User: The target is the HTH-type transcriptional regulator CueR, from Pseudomonadota.

Target sequence: MNISEVAKVTDLSVKTIRYYEEIGLVTPHRSSNGYRSFDKRETHKLQFLASARALGFSIENCRSLLALWVDRSRASADVKQIAQDHLTEIEEKIISLRDMQMTLQNLVRACAGDARPDCPILQGLSK

Starting minibinder: GLPKEIEMLILAKELYEKMKEAAKKESGEFGEFLKRDYKELYEDLVKAIREGDKEAVREVLDWIGEPPFEEEIEAILNVVNQ

Modelled complex:
Amino acid sequence: MNISEVAKVTDLSVKTIRYYEEIGLVTPHRSSNGYRSFDKRETHKLQFLASARALGFSIENCRSLLALWVDRSRASADVKQIAQDHLTEIEEKIISLRDMQMTLQNLVRACAGDARPDCPILQGLSK
Amino acid sequence: GLPKEIEMLILAKELYEKMKEAAKKESGEFGEFLKRDYKELYEDLVKAIREGDKEAVREVLDWIGEPPFEEEIEAILNVVNQ
């Protein structure tokens, strides 16, 4: 596949695929005329990367997961540990977002939304 | 009229200016990568145009990709396909 075809089937932007090549996550082949192409193996790596990134895994986690996925001697426990650590990070972000939501709801509730010169929202953000 | 090569070089320069603007919107390692990557792609495009290698022009434009460069890429392809 050329890069446009790969981008379509993986739902990745071409610039993202070029970046993954730059950082060594994928390696397209060079044809005899110098054109780059992606075989089934590299396309599957890109599909794997697209799925992992959609779940919020960092680039470095994706590198670790990809290495474990292509290594037939890999242990499922190592993959599970990476996913569990990431789940913990997601849970922490949910708590942080809930705190942010509560703070903003309280500031909005305290604001009259009229022409008064004092604004609890702006005062709360300035702290 | 204006030779196809000159028209394509003008369009390629316009594409490169847009690519530089897009790279400025990105930060960190990805942004630094795009600045280098877009410069190299522009140089490859100019080389392909000057060599008259239509397939190389199409290949480089495919590698540059979309969005937001759909209009600029299409303009060059329209000249190539004439």
């Amino acid at each position: 596949m050329n890069i446009s075809e790969v981008a379509k089937v993986t739902d990745l932007s071409v610039k993202t695929i070029r970046y993954y090549e730059e950082i060594g996550l994928v390696t397209p082949h060079r044809s005899s005329n110098g054109y780059r192409s992606f075989d089934k193996r590299e396309t599957h790596k890109l599909q794997f990367l697209a799925s992992a990134r959609a779940l919020g895994f960092s680039i470095e986690n994706c590198r670790s997961l990809l290495a474990l996925w292509v290594d037939r001697s890999r242990a499922s426990a190592d993959v599970k540990q990476i996913a569990q650590d990431h789940l913990t990070e997601i849970e922490e972000k949910i708590i942080s977002l809930r705190d942010m939501q509560m703070t903003l709801q309280n500031l909005v509730r305290a604001c009259a939304g009229d022409a008064r010169p004092d604004c609890p929202i702006l005062q709360g953000l300035s702290k | 009229g204006l030779p196809k090569e000159i028209e394509m070089l003008i369009l390629a320069k316009e594409l490169y200016e847009k690519m530089k603007e897009a790279a400025k919107k990105e930060s960190g390692e990805f942004g630094e990568f795009l600045k280098r990557d877009y410069k190299e792609l522009y140089e490859d495009l100019v080389k392909a145009i000057r060599e008259g290698d239509k397939e190389a022009v199409r290949e480089v434009l495919d590698w540059i990709g979309e969005p937001p460069f759909e209009e600029e890429i299409e303009a060059i392809l329209n000249v190539v396909n004439q």

All structures and binding outcomes here are computed, not measured.

What does L41W/W63Y do to the binder?

Expert: L41W/W63Y is strongly disfavored by the calculation. In the starting design, binder L41 rests against target R18, while W63 contacts target I3, R18, R36 and F38. The variant has no reliable placement. Enlarging one side chain and shrinking the other may spoil the fit around R18.

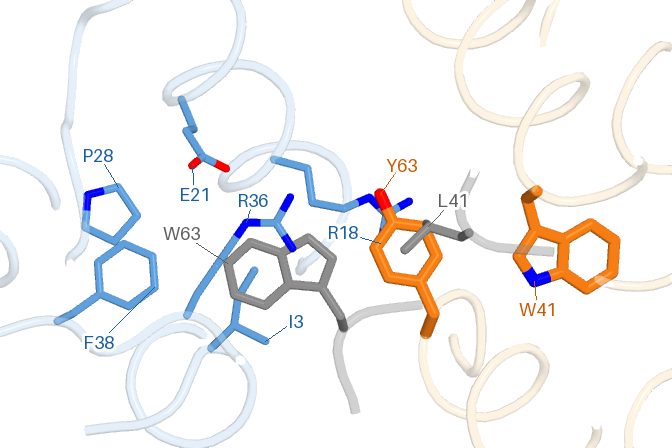
W63Y and L41W, with old side chains gray, new ones orange, and target I3, R18, E21, P28, R36 and F38 blue. Each close-up shows one of several predicted models, with close polar atoms joined by dashes; only those that persist from model to model count as bonds in the text.

User: What about K35V/P68Q?

Expert: Predicted affinity increases, and K35V/P68Q joins the baseline. Neither original residue touches the target consistently, nor does V35, and Q68 only grazes target K15. Binder E66, however, gains a hydrogen bond to the backbone of target V14. Removing proline may let that loop settle, though neither mutation is tested alone.

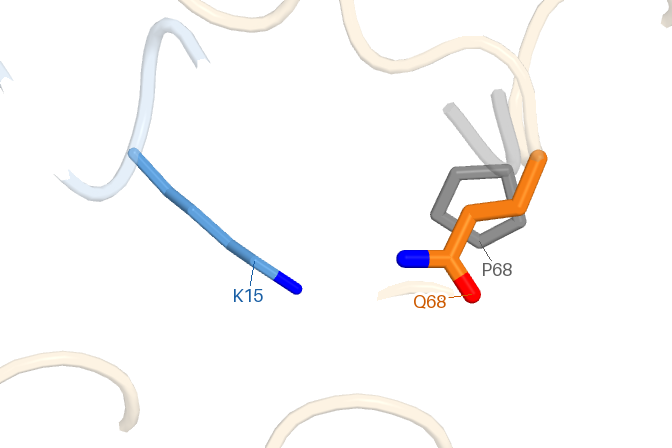
P68Q beside target K15.

User: And F33K/E66Q?

Expert: This is a large predicted loss. Baseline F33 lies against target R18, Y19 and E22, and E66 hydrogen-bonds to the target backbone at V14 and K15. The variant's binding mode is uncertain, plausibly because it gives up both an aromatic surface and a charge suited to backbone amides.

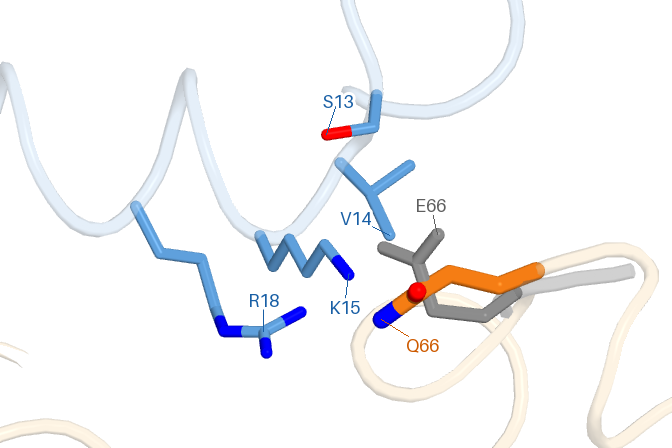
E66Q laid onto the baseline pose, with target S13, V14, K15 and R18.

User: How does L41M/D62K fare?

Expert: Predicted affinity is far lower, and no dependable arrangement emerges. The leucine against target R18 becomes a more flexible methionine, and the aspartate bonded to target S4 becomes lysine. Lysine is longer, positive and unable to accept a hydrogen bond, but either change could be responsible.

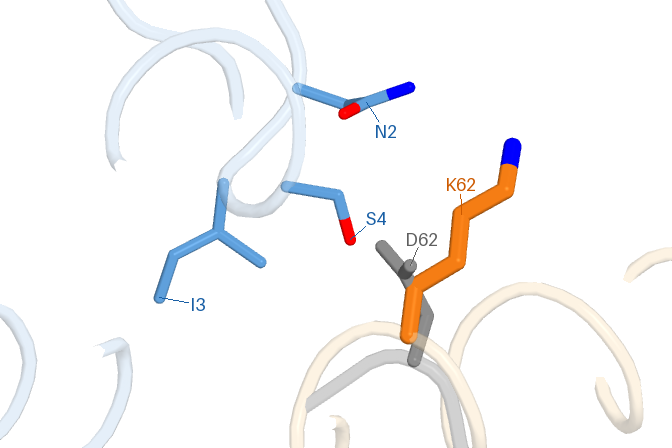
D62K with target N2, I3 and S4.

User: What happens with V57I/E59N?

Expert: Predicted affinity is essentially unchanged, so the baseline stays. Binder position 57 has no lasting target contact either way, and N59 sits against target Y35 as E59 does. That contact apparently needs no negative charge.

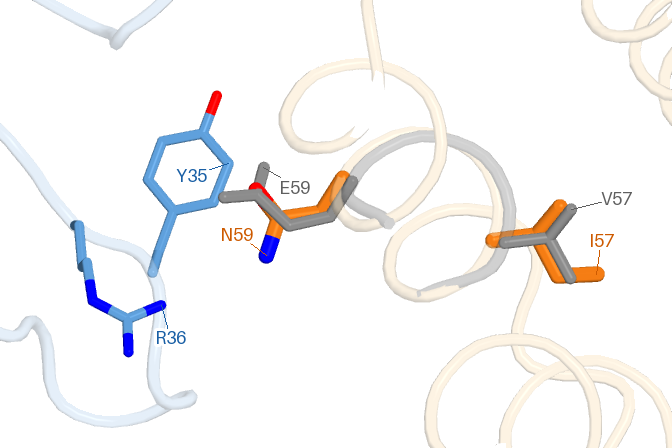
E59N and V57I with target Y35 and R36.

User: And E29R/Y38W?

Expert: The pair is expected to hurt. Binder position 29 still only brushes target Y19. W38 presses on target K15, which Y38 merely grazes, and E66 gains a salt bridge to that lysine. But binder E26 loses its own bridge to K15, and W63 its backbone hydrogen bond to target R18. The larger ring may unsettle its neighbors.

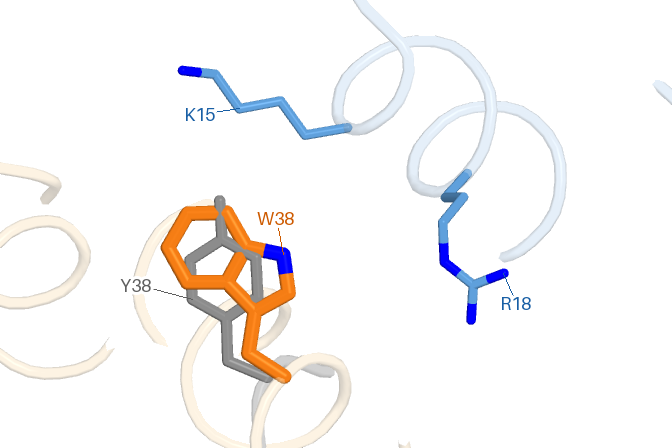
Y38W with target K15 and R18.

User: What does L41Y/E55D do?

Expert: Predicted affinity decreases. Binder Y41 keeps leucine's contact with target R18 and adds a hydrogen bond to target R36. D55 bonds through its backbone to target Y35, which E55 hardly reaches. These added contacts do not explain the loss.

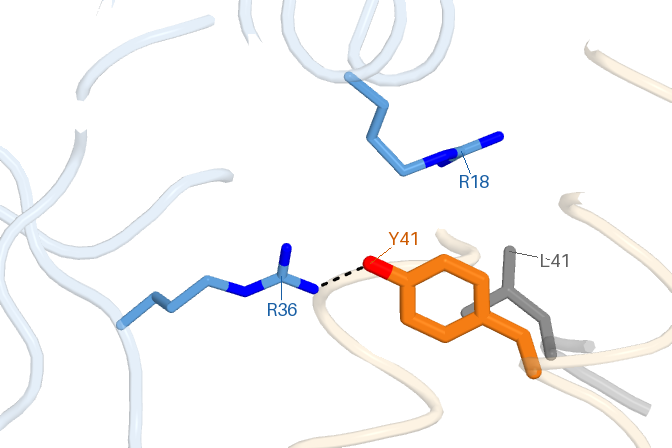
L41Y with target R18 and R36.

User: How about L34Y/D37S?

Expert: The calculation disfavors it. Binder Y34 meets target K15 as leucine does, but S37 offers target R18 only a hydrogen bond in place of aspartate's salt bridge and packing. Binder F30 also leaves K15. The lost charge pairing may outweigh new contacts from binder Y38, E59 and W63.

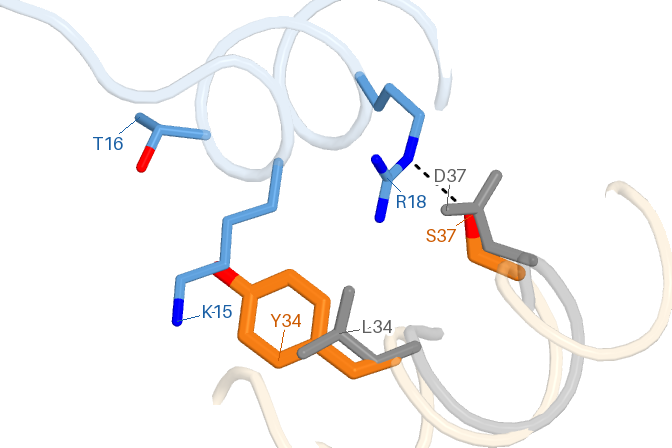
L34Y and D37S with target K15, T16 and R18.

User: And a trial of R58K/W63F?

Expert: Predicted affinity decreases sharply. Binder position 58 makes no persistent contact before or after. F63 retains target I3 and R36 and the backbone hydrogen bond to target R18, but both it and binder L41 stop packing against that arginine. Tryptophan's broader ring probably holds this cluster together.

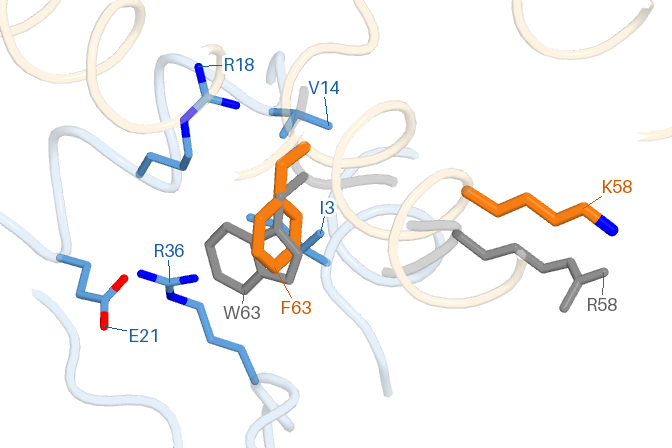
W63F and R58K with target I3, V14, R18, E21 and R36.

User: What about E55V/E66H?

Expert: It is expected to hurt badly, and the binder cannot be placed with confidence. Baseline E55 only skims target Y35, whereas E66 bonds to the backbone of target V14 and K15. Losing the latter carboxylate seems the likelier cause.

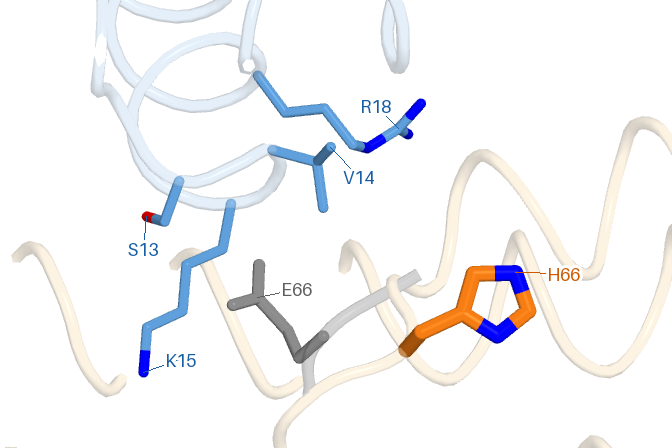
E66H with target S13, V14, K15 and R18.

User: How does E59W/E66Y compare?

Expert: Predicted affinity is about the same, and the baseline is kept. The binder shifts: Y66 gives up glutamate's target contacts, while W59 trades target Y35 for M1, N2 and S37, with hydrogen bonds to N2 and the R36 backbone. Binder F30 gains contacts as F33, R36 and D37 lose some. The new footing may compensate for losing E66.

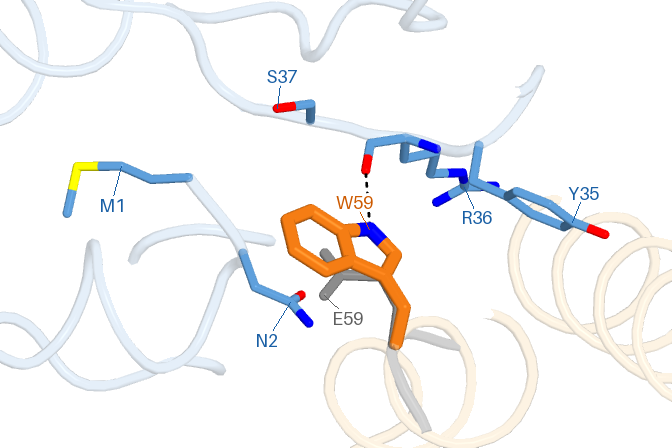
E59W with target M1, N2, Y35, R36 and S37, the old binder laid onto the new pose.

User: And I6E/L41F?

Expert: Predicted affinity is lower. Binder position 6 stays off the interface, and F41 loses leucine's contact with target R18. Binder E66 swaps its bond to target V14 for a salt bridge with R18. The rigid ring may fit poorly, or glutamate at 6 may disturb the binder's fold.

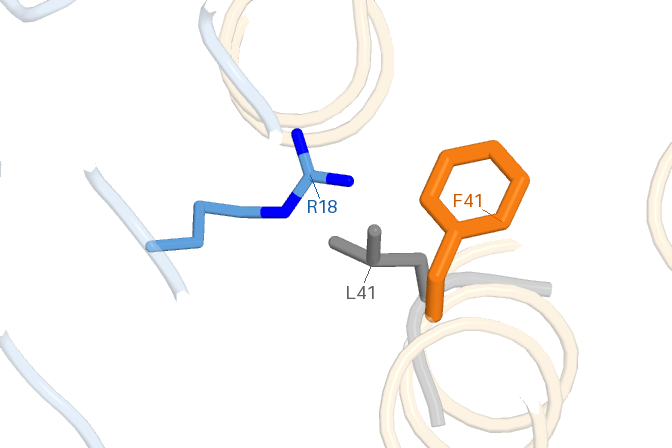
L41F with target R18.

User: What comes of F33Y/L34W?

Expert: A large predicted loss. Binder Y33 keeps target Y19 and E22 but lets go of R18, while W34 stays on target K15. Binder F30 and D37 lose packing, and binder R36 its salt bridge to E22. Extra bulk may displace this helix, despite new bonds from binder I64 and E66 to R18.

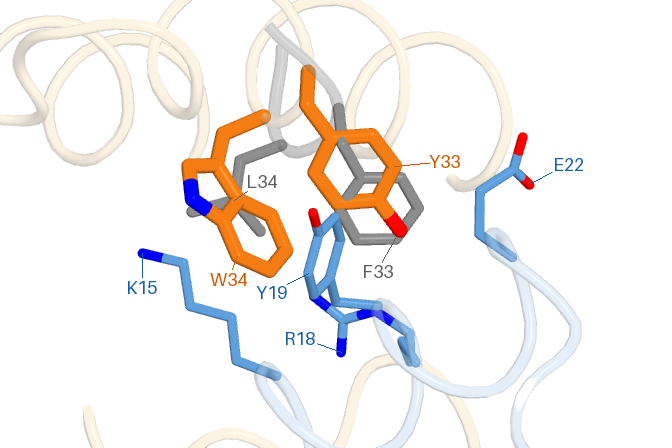
F33Y and L34W with target K15, R18, Y19 and E22.

User: How about E29M/A56I?

Expert: This pair is disfavored by the calculation. Binder M29, like glutamate, scarcely reaches target Y19. I56 turns alanine's glancing contact with target Y35 into packing, joined by binder V60. The contacts leave the result unexplained.

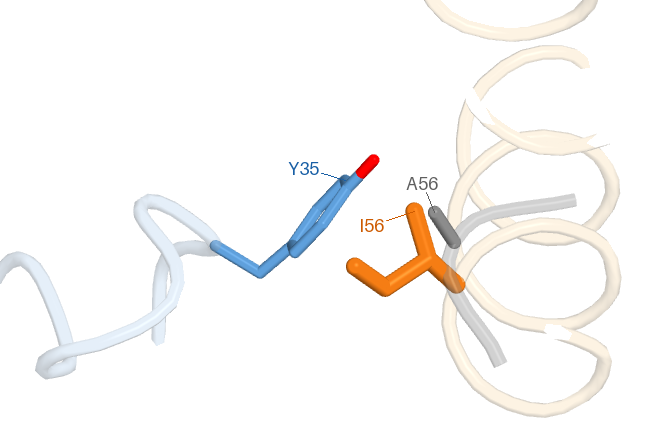
A56I beside target Y35.

User: And Y38D/E59M?

Expert: Predicted affinity holds roughly level, so neither is carried forward. Binder D38 turns a faint contact with target R18 into a salt bridge, and M59 reaches target G34 as well as Y35. Binder D37 stops packing against R18, perhaps offsetting these additions.

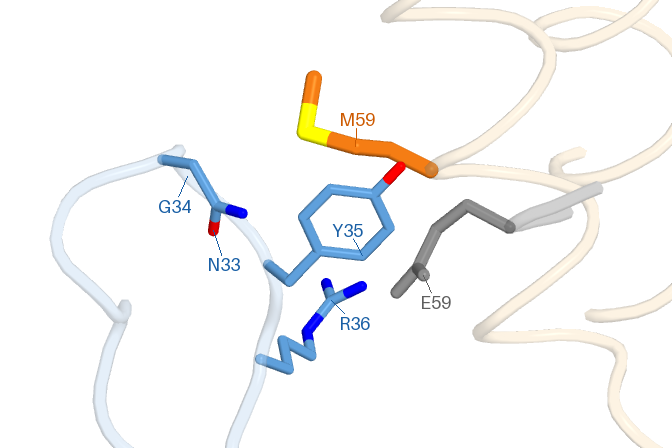
E59M with target N33, G34, Y35 and R36.

User: What does E59S/E70K do?

Expert: It brings a large predicted gain and becomes the baseline. Binder S59 adds target G34 to glutamate's Y35 contact. Binder E55 now hydrogen-bonds to Y35, and D62 leans on that ring while switching its hydrogen bond from target S4 to N2. The binder's R36 bridge to target E22 and E66 bond to target V14 disappear. Small serine may allow a closer approach. Position 70 has no stable contact either way, but its charge reversal could also contribute.

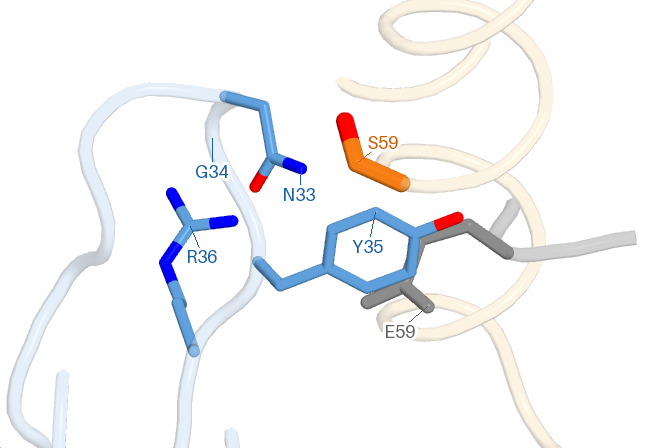
E59S with target N33, G34, Y35 and R36.

User: Which design is best overall, and what does this target want?

Expert: The best carries K35V/E59S/P68Q/E70K, with a confidently modelled interface and far higher predicted affinity than the start.

Final sequence: GLPKEIEMLILAKELYEKMKEAAKKESGEFGEFLVRDYKELYEDLVKAIREGDKEAVRSVLDWIGEPQFKEEIEAILNVVNQ

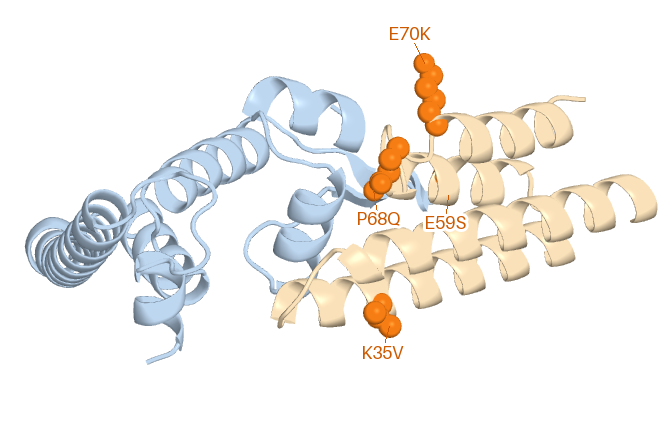
The final complex, with the target pale blue, the binder pale orange and the K35V/E59S/P68Q/E70K side chains as orange spheres.

The predictions favor surrounding target R18 with an acid at binder position 37, phenylalanine at 33, leucine at 41 and tryptophan at 63, supported by E66 and backbone hydrogen bonds from 63 and 64. Target K15 gets a similar mix of charge and packing from binder E26, F30 and L34. Near target Y35, binder position 59 tolerates varied side chains, and the best design has serine there, flanked by hydrogen-bonding E55 and D62.

They argue against aromatics at 34 or 41, smaller rings at 63, and replacing F33 or D37. Losing E66 is tolerated only alongside E59W, in a shifted pose. All mutations come in pairs, so these preferences are inferences, and added contacts alone do not ensure a predicted gain.